Side-chain replacements in a minibinder against a DUF3168 protein

The target is a DUF3168 domain-containing protein from Coriobacteriia.

Target sequence: MDIERVVAKRLMDATGIKCVPDVPRERPDEFVQVTLAATSATRFIQSPRVLATSWAKTRRRAREIAEAVERACSAIEDEPNVFSAVSDGTYRWDDPDTGTPRYQTNINLTICE

Starting binder sequence: SSEEEQKRRIIEQTLRTLARGLRKIAARAAIGAEYGTDAPNAMSLEEAIEMSAEFIEESVSTIEAVL

Predicted structure:
Amino acid sequence: MDIERVVAKRLMDATGIKCVPDVPRERPDEFVQVTLAATSATRFIQSPRVLATSWAKTRRRAREIAEAVERACSAIEDEPNVFSAVSDGTYRWDDPDTGTPRYQTNINLTICE
Amino acid sequence: SSEEEQKRRIIEQTLRTLARGLRKIAARAAIGAEYGTDAPNAMSLEEAIEMSAEFIEESVSTIEAVL
């Protein structure tokens, strides 16, 4: 399962905000970048940690997007193979290169294949 | 919040995840029984039992780690 694409699609469907695995070459004014940070697994169960980074032109807007992402985590649980998706903190993390406002939300998943 | 509260929340989340996961495993086994194990999102009864047992064992280990 491509967990980055799966999470991005569910978050985008639920929030209406562009959610993508990679920062677009031509950056929109606001978007959510979804990246796999870590994973662990047994034979059947995987526990990925996914980062949803909300980018916007203002700090207030980036925070609003991050709050929408947190509320949308339950939509990720609608995937048949996702047992849970729980947000585990949202942190201010402005882009160090450009100063662009960002908030990063940690999402802990439990999934099967 | 205390360390005791954090332990209680971890245990609660582990049990909620277990319950949700078992329901999803059962739903996939039901699809397999009705439409065949080759159907989308289907699972055989044997796979469902084995996955459920492992998931319960992993949940016990997670709870033991915080006690």
């Amino acid at each position: 399962m491509d967990i980055e694409r799966v999470v991005a699609k569910r978050l985008m469907d639920a929030t209406g905000i562009k959610c993508v695995p990679d920062v677009p070459r031509e950056r929109p004014d606001e978007f959510v970048q979804v990246t796999l940070a870590a994973t662990s697994a047994t034979r059947f169960i995987q526990s990925p940690r996914v980062l949803a980074t909300s980018w916007a032109k203002t700090r207030r807007r980036a925070r609003e997007i991050a709050e929408a992402v947190e509320r949308a985590c339950s939509a990720i649980e609608d995937e048949p193979n996702v047992f849970s998706a729980v947000s585990d903190g949202t942190y201010r993390w402005d882009d160090p290169d450009t100063g662009t406002p960002r908030y990063q939300t940690n999402i802990n998943l439990t999934i099967c294949e | 919040s205390s360390e005791e509260e954090q332990k209680r929340r971890i245990i609660e989340q582990t049990l909620r995840t277990l319950a949700r996961g078992l329901r999803k495993i059962a739903a996939r086994a039901a699809i397999g029984a009705e439409y065949g194990t080759d159907a989308p999102n289907a699972m055989s009864l044997e796979e469902a039992i084995e996955m459920s047992a492992e998931f319960i064992e992993e949940s016990v280990s997670t709870i033991e780690a915080v006690l």

All structures and outcomes here are computed predictions, not assay measurements.

Trial 1. With P to E at position 40 and F to L at position 55, the binder's predicted affinity rises sharply over the starting design. Loop position 40 has no stable target contact before or after. On helix 2, L55 keeps the packing against target I45 and F83 but no longer reaches target T110, and binder E54 gains contact with target I45. Leucine may fit this hydrophobic patch better than a bulky ring, though the pair does not isolate it. Both replacements carry forward.

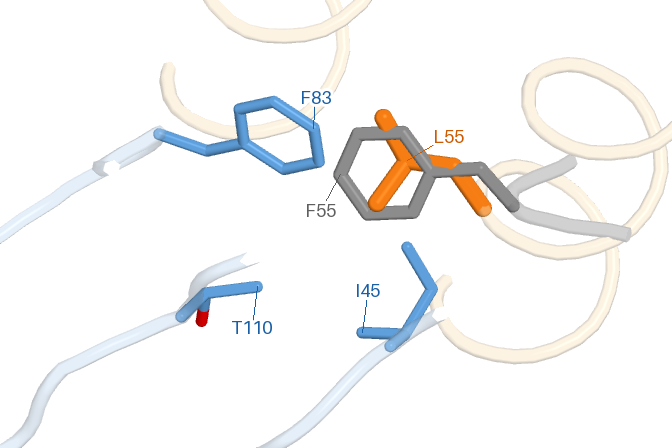
F to L at position 55 beside target I45, F83 and T110, with the old side chain gray, the new one orange and target residues blue. Dashes in these pictures mark polar contacts in a single prediction; the discussion ignores those that don't recur across predictions.

Trial 2. M to A at position 51, set against the best design so far, is predicted to bind tighter. This helix 2 residue still packs against target F44 but gives up target C112. Binder R28 gains a hydrogen bond to that cysteine's backbone and binder E47 meets target F44, while binder E54 loses its packing against target I45. A small side chain may let its neighbors settle against the target. A51 is kept.

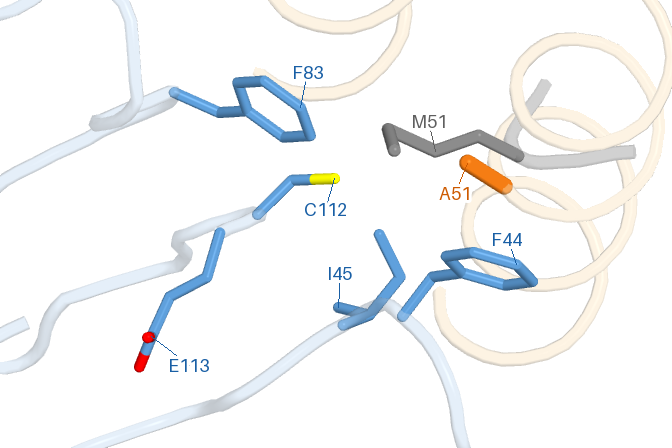
M to A at position 51, with target F44, I45, F83, C112 and E113.

Trial 3. I to V at position 25 is predicted to weaken binding greatly. Both side chains contact target F83 from helix 1, but binder L55 loses target I45 and binder E58 loses target T42. Isoleucine's extra carbon may help seat both helices, and I25 stays.

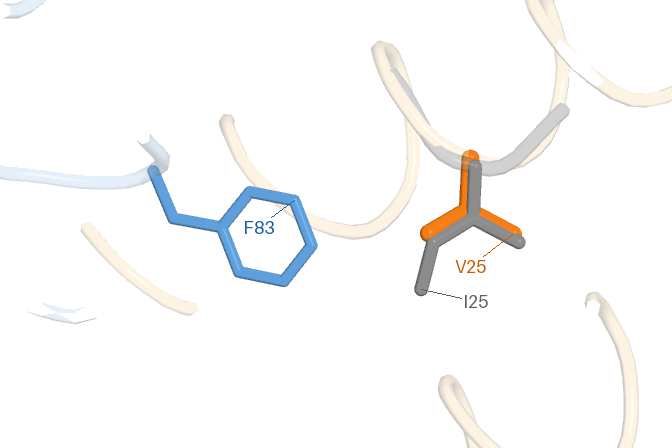
I to V at position 25, beside target F83.

Trial 4. Once M to I at position 43 is introduced, binding is expected to decrease relative to the best design so far. In the binder's loop, M43 only grazes target F44 and C112, and isoleucine makes no lasting contact. The branched chain may lack the reach, although such faint contacts explain little. M43 stays.

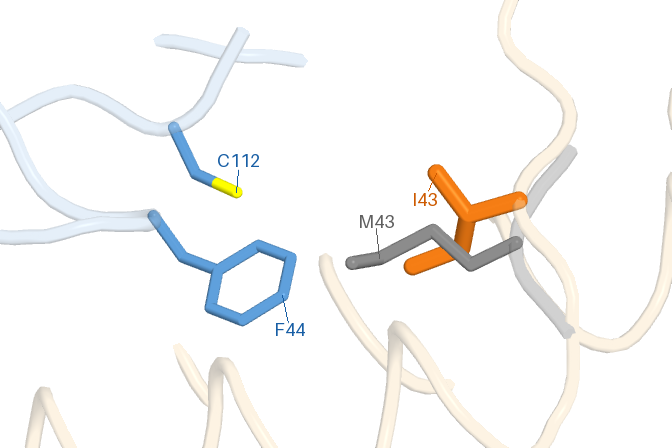
M to I at position 43, near target F44 and C112.

Trial 5. For E to R at position 54, predicted binding is much lower. From helix 2, E54 hydrogen bonds to target T42 and the backbone of target R43, F44 and I45. Arginine merely brushes this loop, and binder L55 and E58 lose their packing against it. A carboxylate can accept hydrogen bonds from backbone amides, which arginine's side chain cannot, and target R43 may also repel the positive charge. E54 stays.

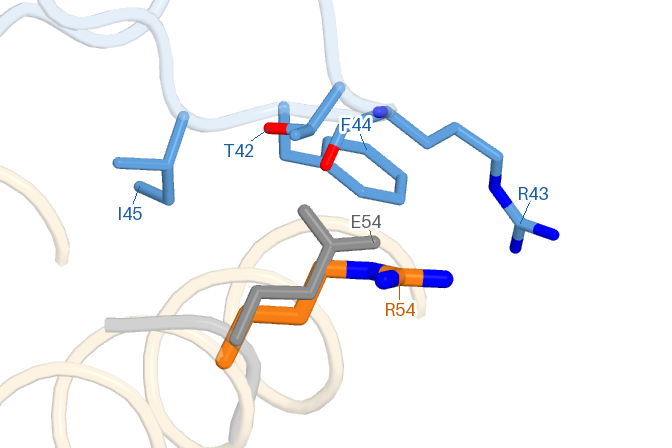
E to R at position 54, with target T42, R43, F44 and I45.

Trial 6. With A to S at position 51 and L to F at position 55, modelled affinity falls steeply. S51 still meets target F44, and F55 again reaches target T110. Helix 2 gains polar contacts, but on helix 1, T17 loses its hydrogen bond to target S84 and its contact with target T110, and R20 stops packing against target F83. The ring may crowd helix 1, or serine may suit its aromatic neighbor poorly. Neither is kept.

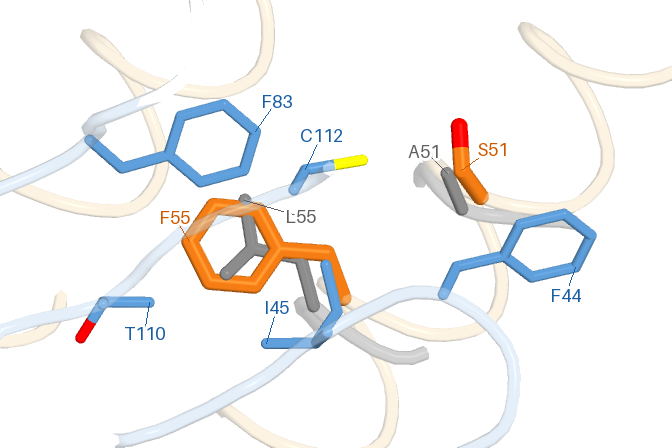
A to S at position 51 and L to F at position 55, with target F44, I45, F83, T110 and C112.

Trial 7. Compared with the best design so far, the variant with E to I at position 47 is predicted to bind far more weakly. Either residue lies against target F44 from helix 2, and binder E58 even gains a hydrogen bond to target T42. The contacts do not explain the loss. E47 stays.

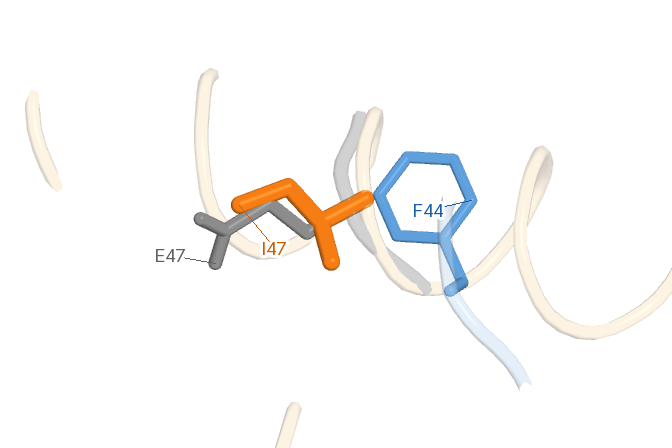
E to I at position 47, beside target F44.

Trial 8. In the computational screen, G to A at position 21 with N to D at position 41 is predicted to weaken binding greatly. Beforehand, G21 on helix 1 skims target F83, and binder loop residue N41 rests against target P80. The variant cannot be placed reliably on the target, so its contacts are unknown and this trial cannot separate the two effects. Both replacements are dropped.

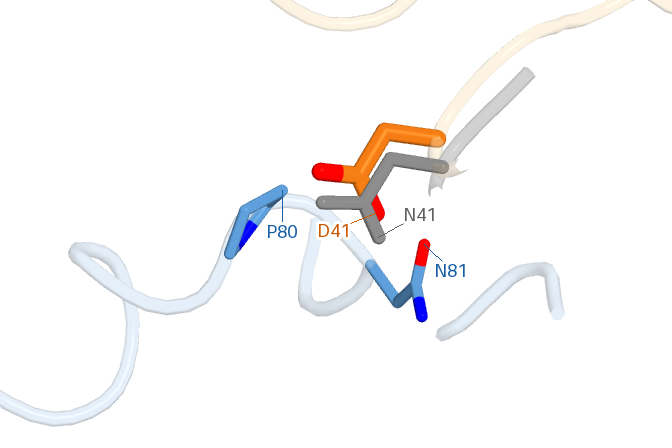
N to D at position 41, with target P80 and N81.

Trial 9. Once A to L at position 30 and E to P at position 40 are made, binding is expected to stay about level. Neither position, on helix 1 and in the loop respectively, holds a target contact before or after. Restoring proline at no apparent cost suggests that L55 matters more in trial 1, although L30 could mask an effect. The best design so far is unchanged.

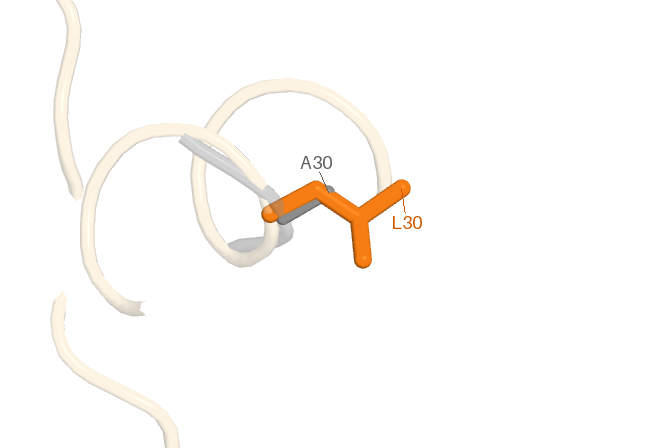
A to L at position 30, with no target residue close enough to draw.

Trial 10. For E to F at position 50, computed binding is roughly steady. Both side chains lean against target F44 from helix 2, so an aromatic ring seems to add nothing to glutamate's packing. E50 stays.

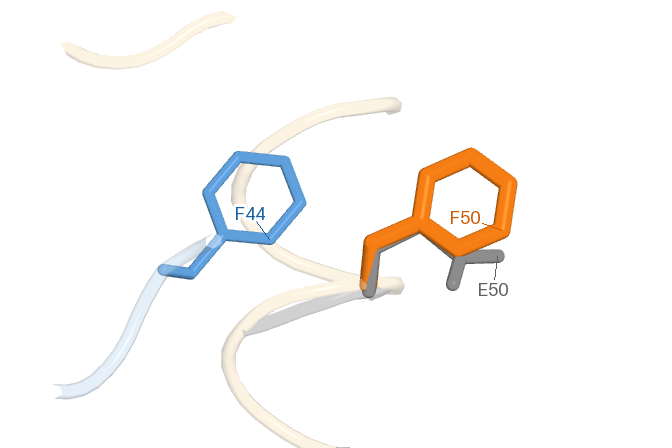
E to F at position 50, beside target F44.

Trial 11. With R to Q at position 28 and E to L at position 47, predicted affinity falls sharply. On helix 1, R28 hydrogen bonds to target N81 and the backbone of target C112 and E113. The shorter glutamine keeps the first bond but trades the others for the backbone of target P80. L47 still contacts target F44. Arginine's reach may matter, but trial 7 shows that a hydrophobic residue at position 47 can be costly alone. Neither is kept.

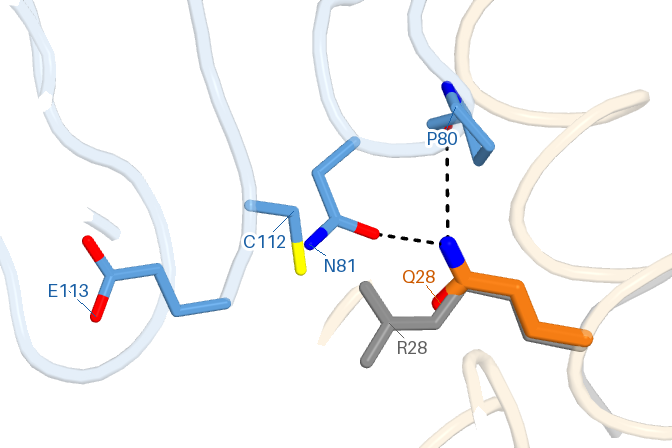
R to Q at position 28, with target P80, N81, C112 and E113.

Trial 12. Against the best design so far, G to N at position 21 with M to Y at position 43 gives far weaker predicted binding. N21 packs against target F83 and hydrogen bonds to target S84, while Y43 meets target F44. Despite these and other new contacts, binder T17 loses its hold on target S84 and T110. Added bulk at position 21 may shift helix 1, though the tyrosine could also contribute. Both are dropped.

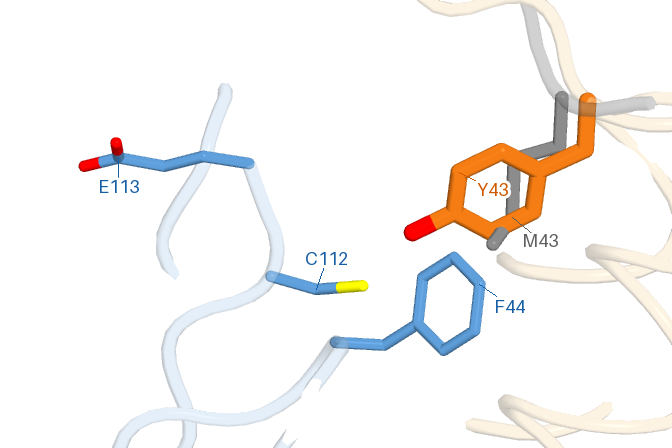
M to Y at position 43 near target F44, C112 and E113, with the old binder laid onto the new pose.

Trial 13. G to A at position 21, on its own, is predicted to weaken binding greatly. As in trial 8, no reliable placement emerges, so alanine is enough to cause this without D41. Glycine's light contact with target F83 may mark a gap too narrow for even a methyl group. G21 stays.

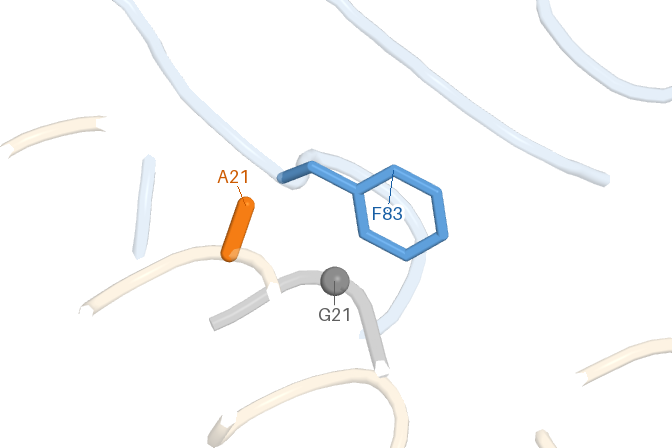
G to A at position 21, beside target F83.

Trial 14. Once E to M at position 54 is introduced, binding is expected to decrease steeply. Methionine retains packing against target R43 and F44 but makes none of glutamate's hydrogen bonds, and binder E58 loses target T42. Since a neutral chain also fares badly, lost hydrogen bonds probably explain trial 5 better than repulsion alone. E54 stays.

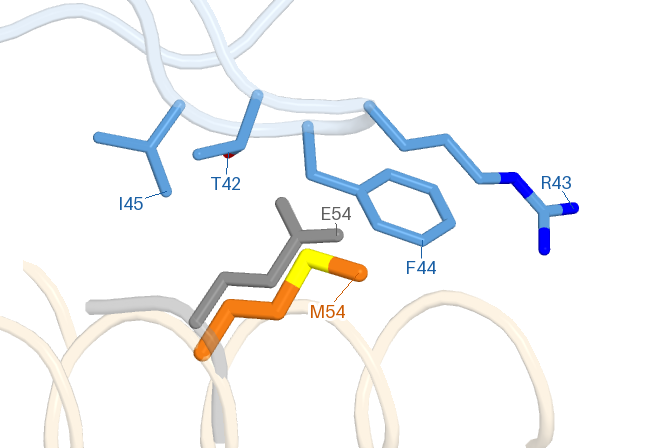
E to M at position 54, with target T42, R43, F44 and I45.

Trial 15. For G to V at position 21, modelled binding is much lower. Valine packs against target F83, and binder K24 gains a salt bridge to target E77, yet binder T17 again parts from target S84 and T110. Alanine, asparagine and valine together suggest that helix 1 needs glycine to lie close to this target strand. G21 stays.

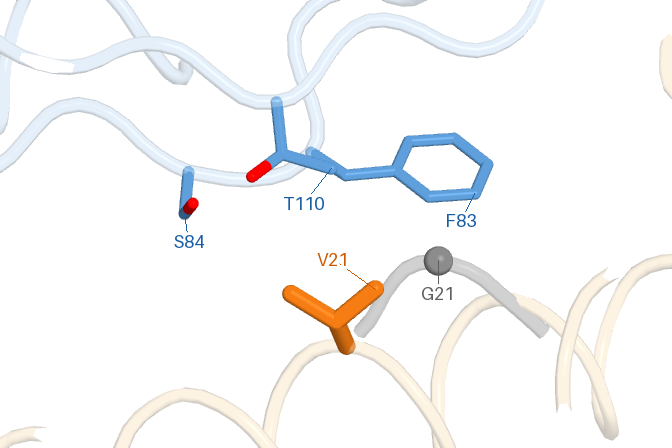
G to V at position 21, with target F83, S84 and T110.

Trial 16. With L to M at position 55 and E to A at position 58, predicted affinity falls by a large margin. M55 keeps leucine's contacts and adds target T110, as phenylalanine does. A58 no longer reaches target T42, and binder E54 loses its bond to the backbone of target R43. Extra length at position 55, lost packing at position 58, or both may be responsible. Neither is kept.

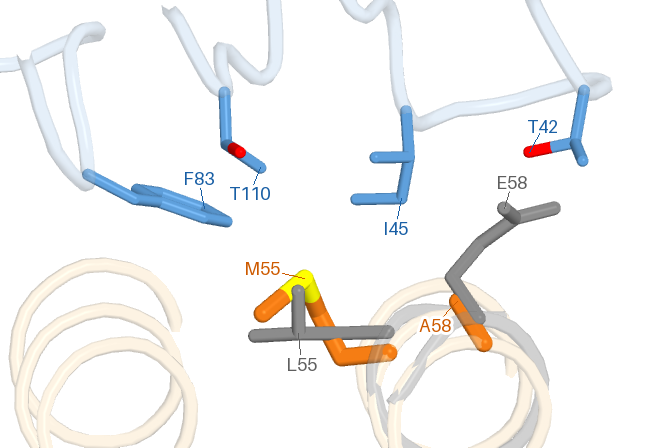
L to M at position 55 and E to A at position 58, with target T42, I45, F83 and T110.

Trial 17. E to I at position 58, set against the best design so far, is predicted to bind tighter. On helix 2, isoleucine preserves the contact with target T42 and adds target I45. A branched hydrocarbon plausibly suits this spot better than a charged group, extending the hydrophobic patch beside binder L55. I58 carries forward.

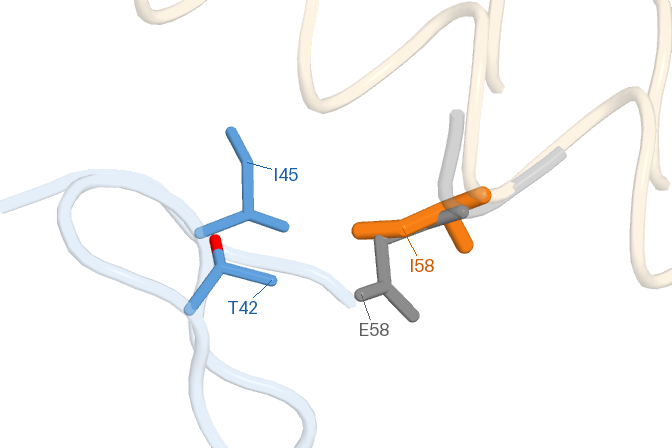
E to I at position 58, with target T42 and I45.

Trial 18. In the computational screen, T to V at position 17 with R to I at position 20 is predicted to weaken binding. Both helix 1 positions keep some packing, but V17 cannot hydrogen bond to target S84, and I20 loses the salt bridge to target E77 and the bond to the backbone of target F83. Binder Q13 and R16 pick up target S84 and E77 respectively, apparently without making up the difference. Both replacements are dropped.

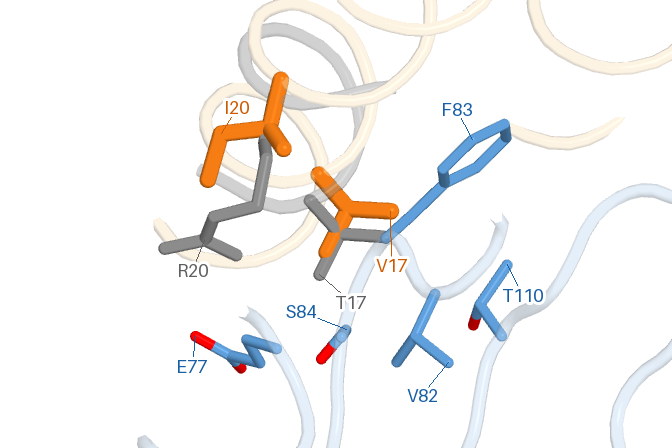
T to V at position 17 and R to I at position 20, with target E77, V82, F83, S84 and T110.

Trial 19. Once E to Y at position 54 is made, binding is expected to decrease greatly. The variant's position on the target is too uncertain to assign contacts. As with arginine and methionine, the likely cost is glutamate's hydrogen bonding, here to target T42 and the backbone of target F44. E54 stays.

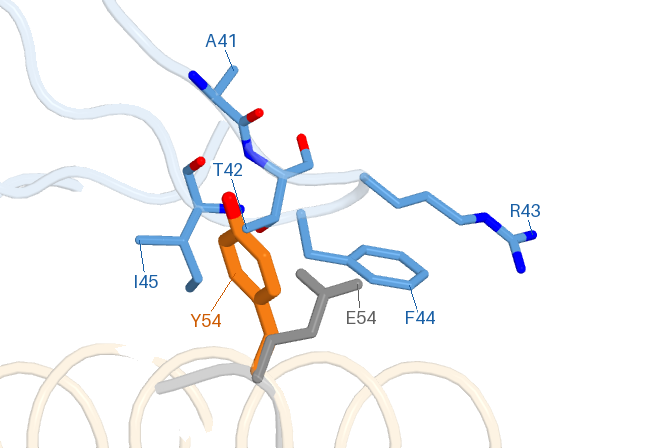
E to Y at position 54 near target A41, T42, R43, F44 and I45, with the variant laid onto the earlier design's pose.

The best design overall comes from trial 17 and differs from the start by E40, A51, L55 and I58. Its predicted binding is far stronger than the starting design's, and its interface is modelled with confidence.

Final binder sequence: SSEEEQKRRIIEQTLRTLARGLRKIAARAAIGAEYGTDAENAMSLEEAIEASAELIEISVSTIEAVL

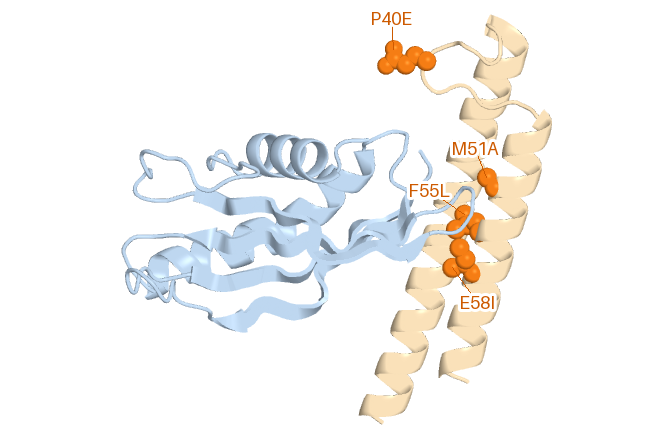
The final complex, with the target pale blue, the binder pale orange and side chains that differ from the start as orange spheres.

On helix 1, the predictions favor a close fit around target F83, with glycine at position 21 and isoleucine at position 25. Polar side chains surround that fit: binder T17 bonds to target S84, binder R20 pairs with target E77, and binder R28 reaches target N81 and the backbone of the target's C-terminus. These three are tested only in paired replacements, and binder K24, which bonds to the backbone of target E77, E79 and V82, is never varied.

On helix 2, the predictions favor glutamate at position 54 to hydrogen bond with the target loop from T42 to I45, flanked by a small A51 and aliphatic L55 and I58. They also favor glutamate at position 47, for unclear reasons, and methionine over isoleucine at loop position 43. Binder positions 30, 40 and 50 appear tolerant of the residues tried.

The predictions argue against adding a side chain at position 21, shortening I25, making position 47 hydrophobic or removing the carboxylate at position 54. Paired replacements also caution against phenylalanine or methionine at position 55. New contacts tend not to improve predicted binding when they come with a loss of the hydrogen bonds made by binder T17 or E54.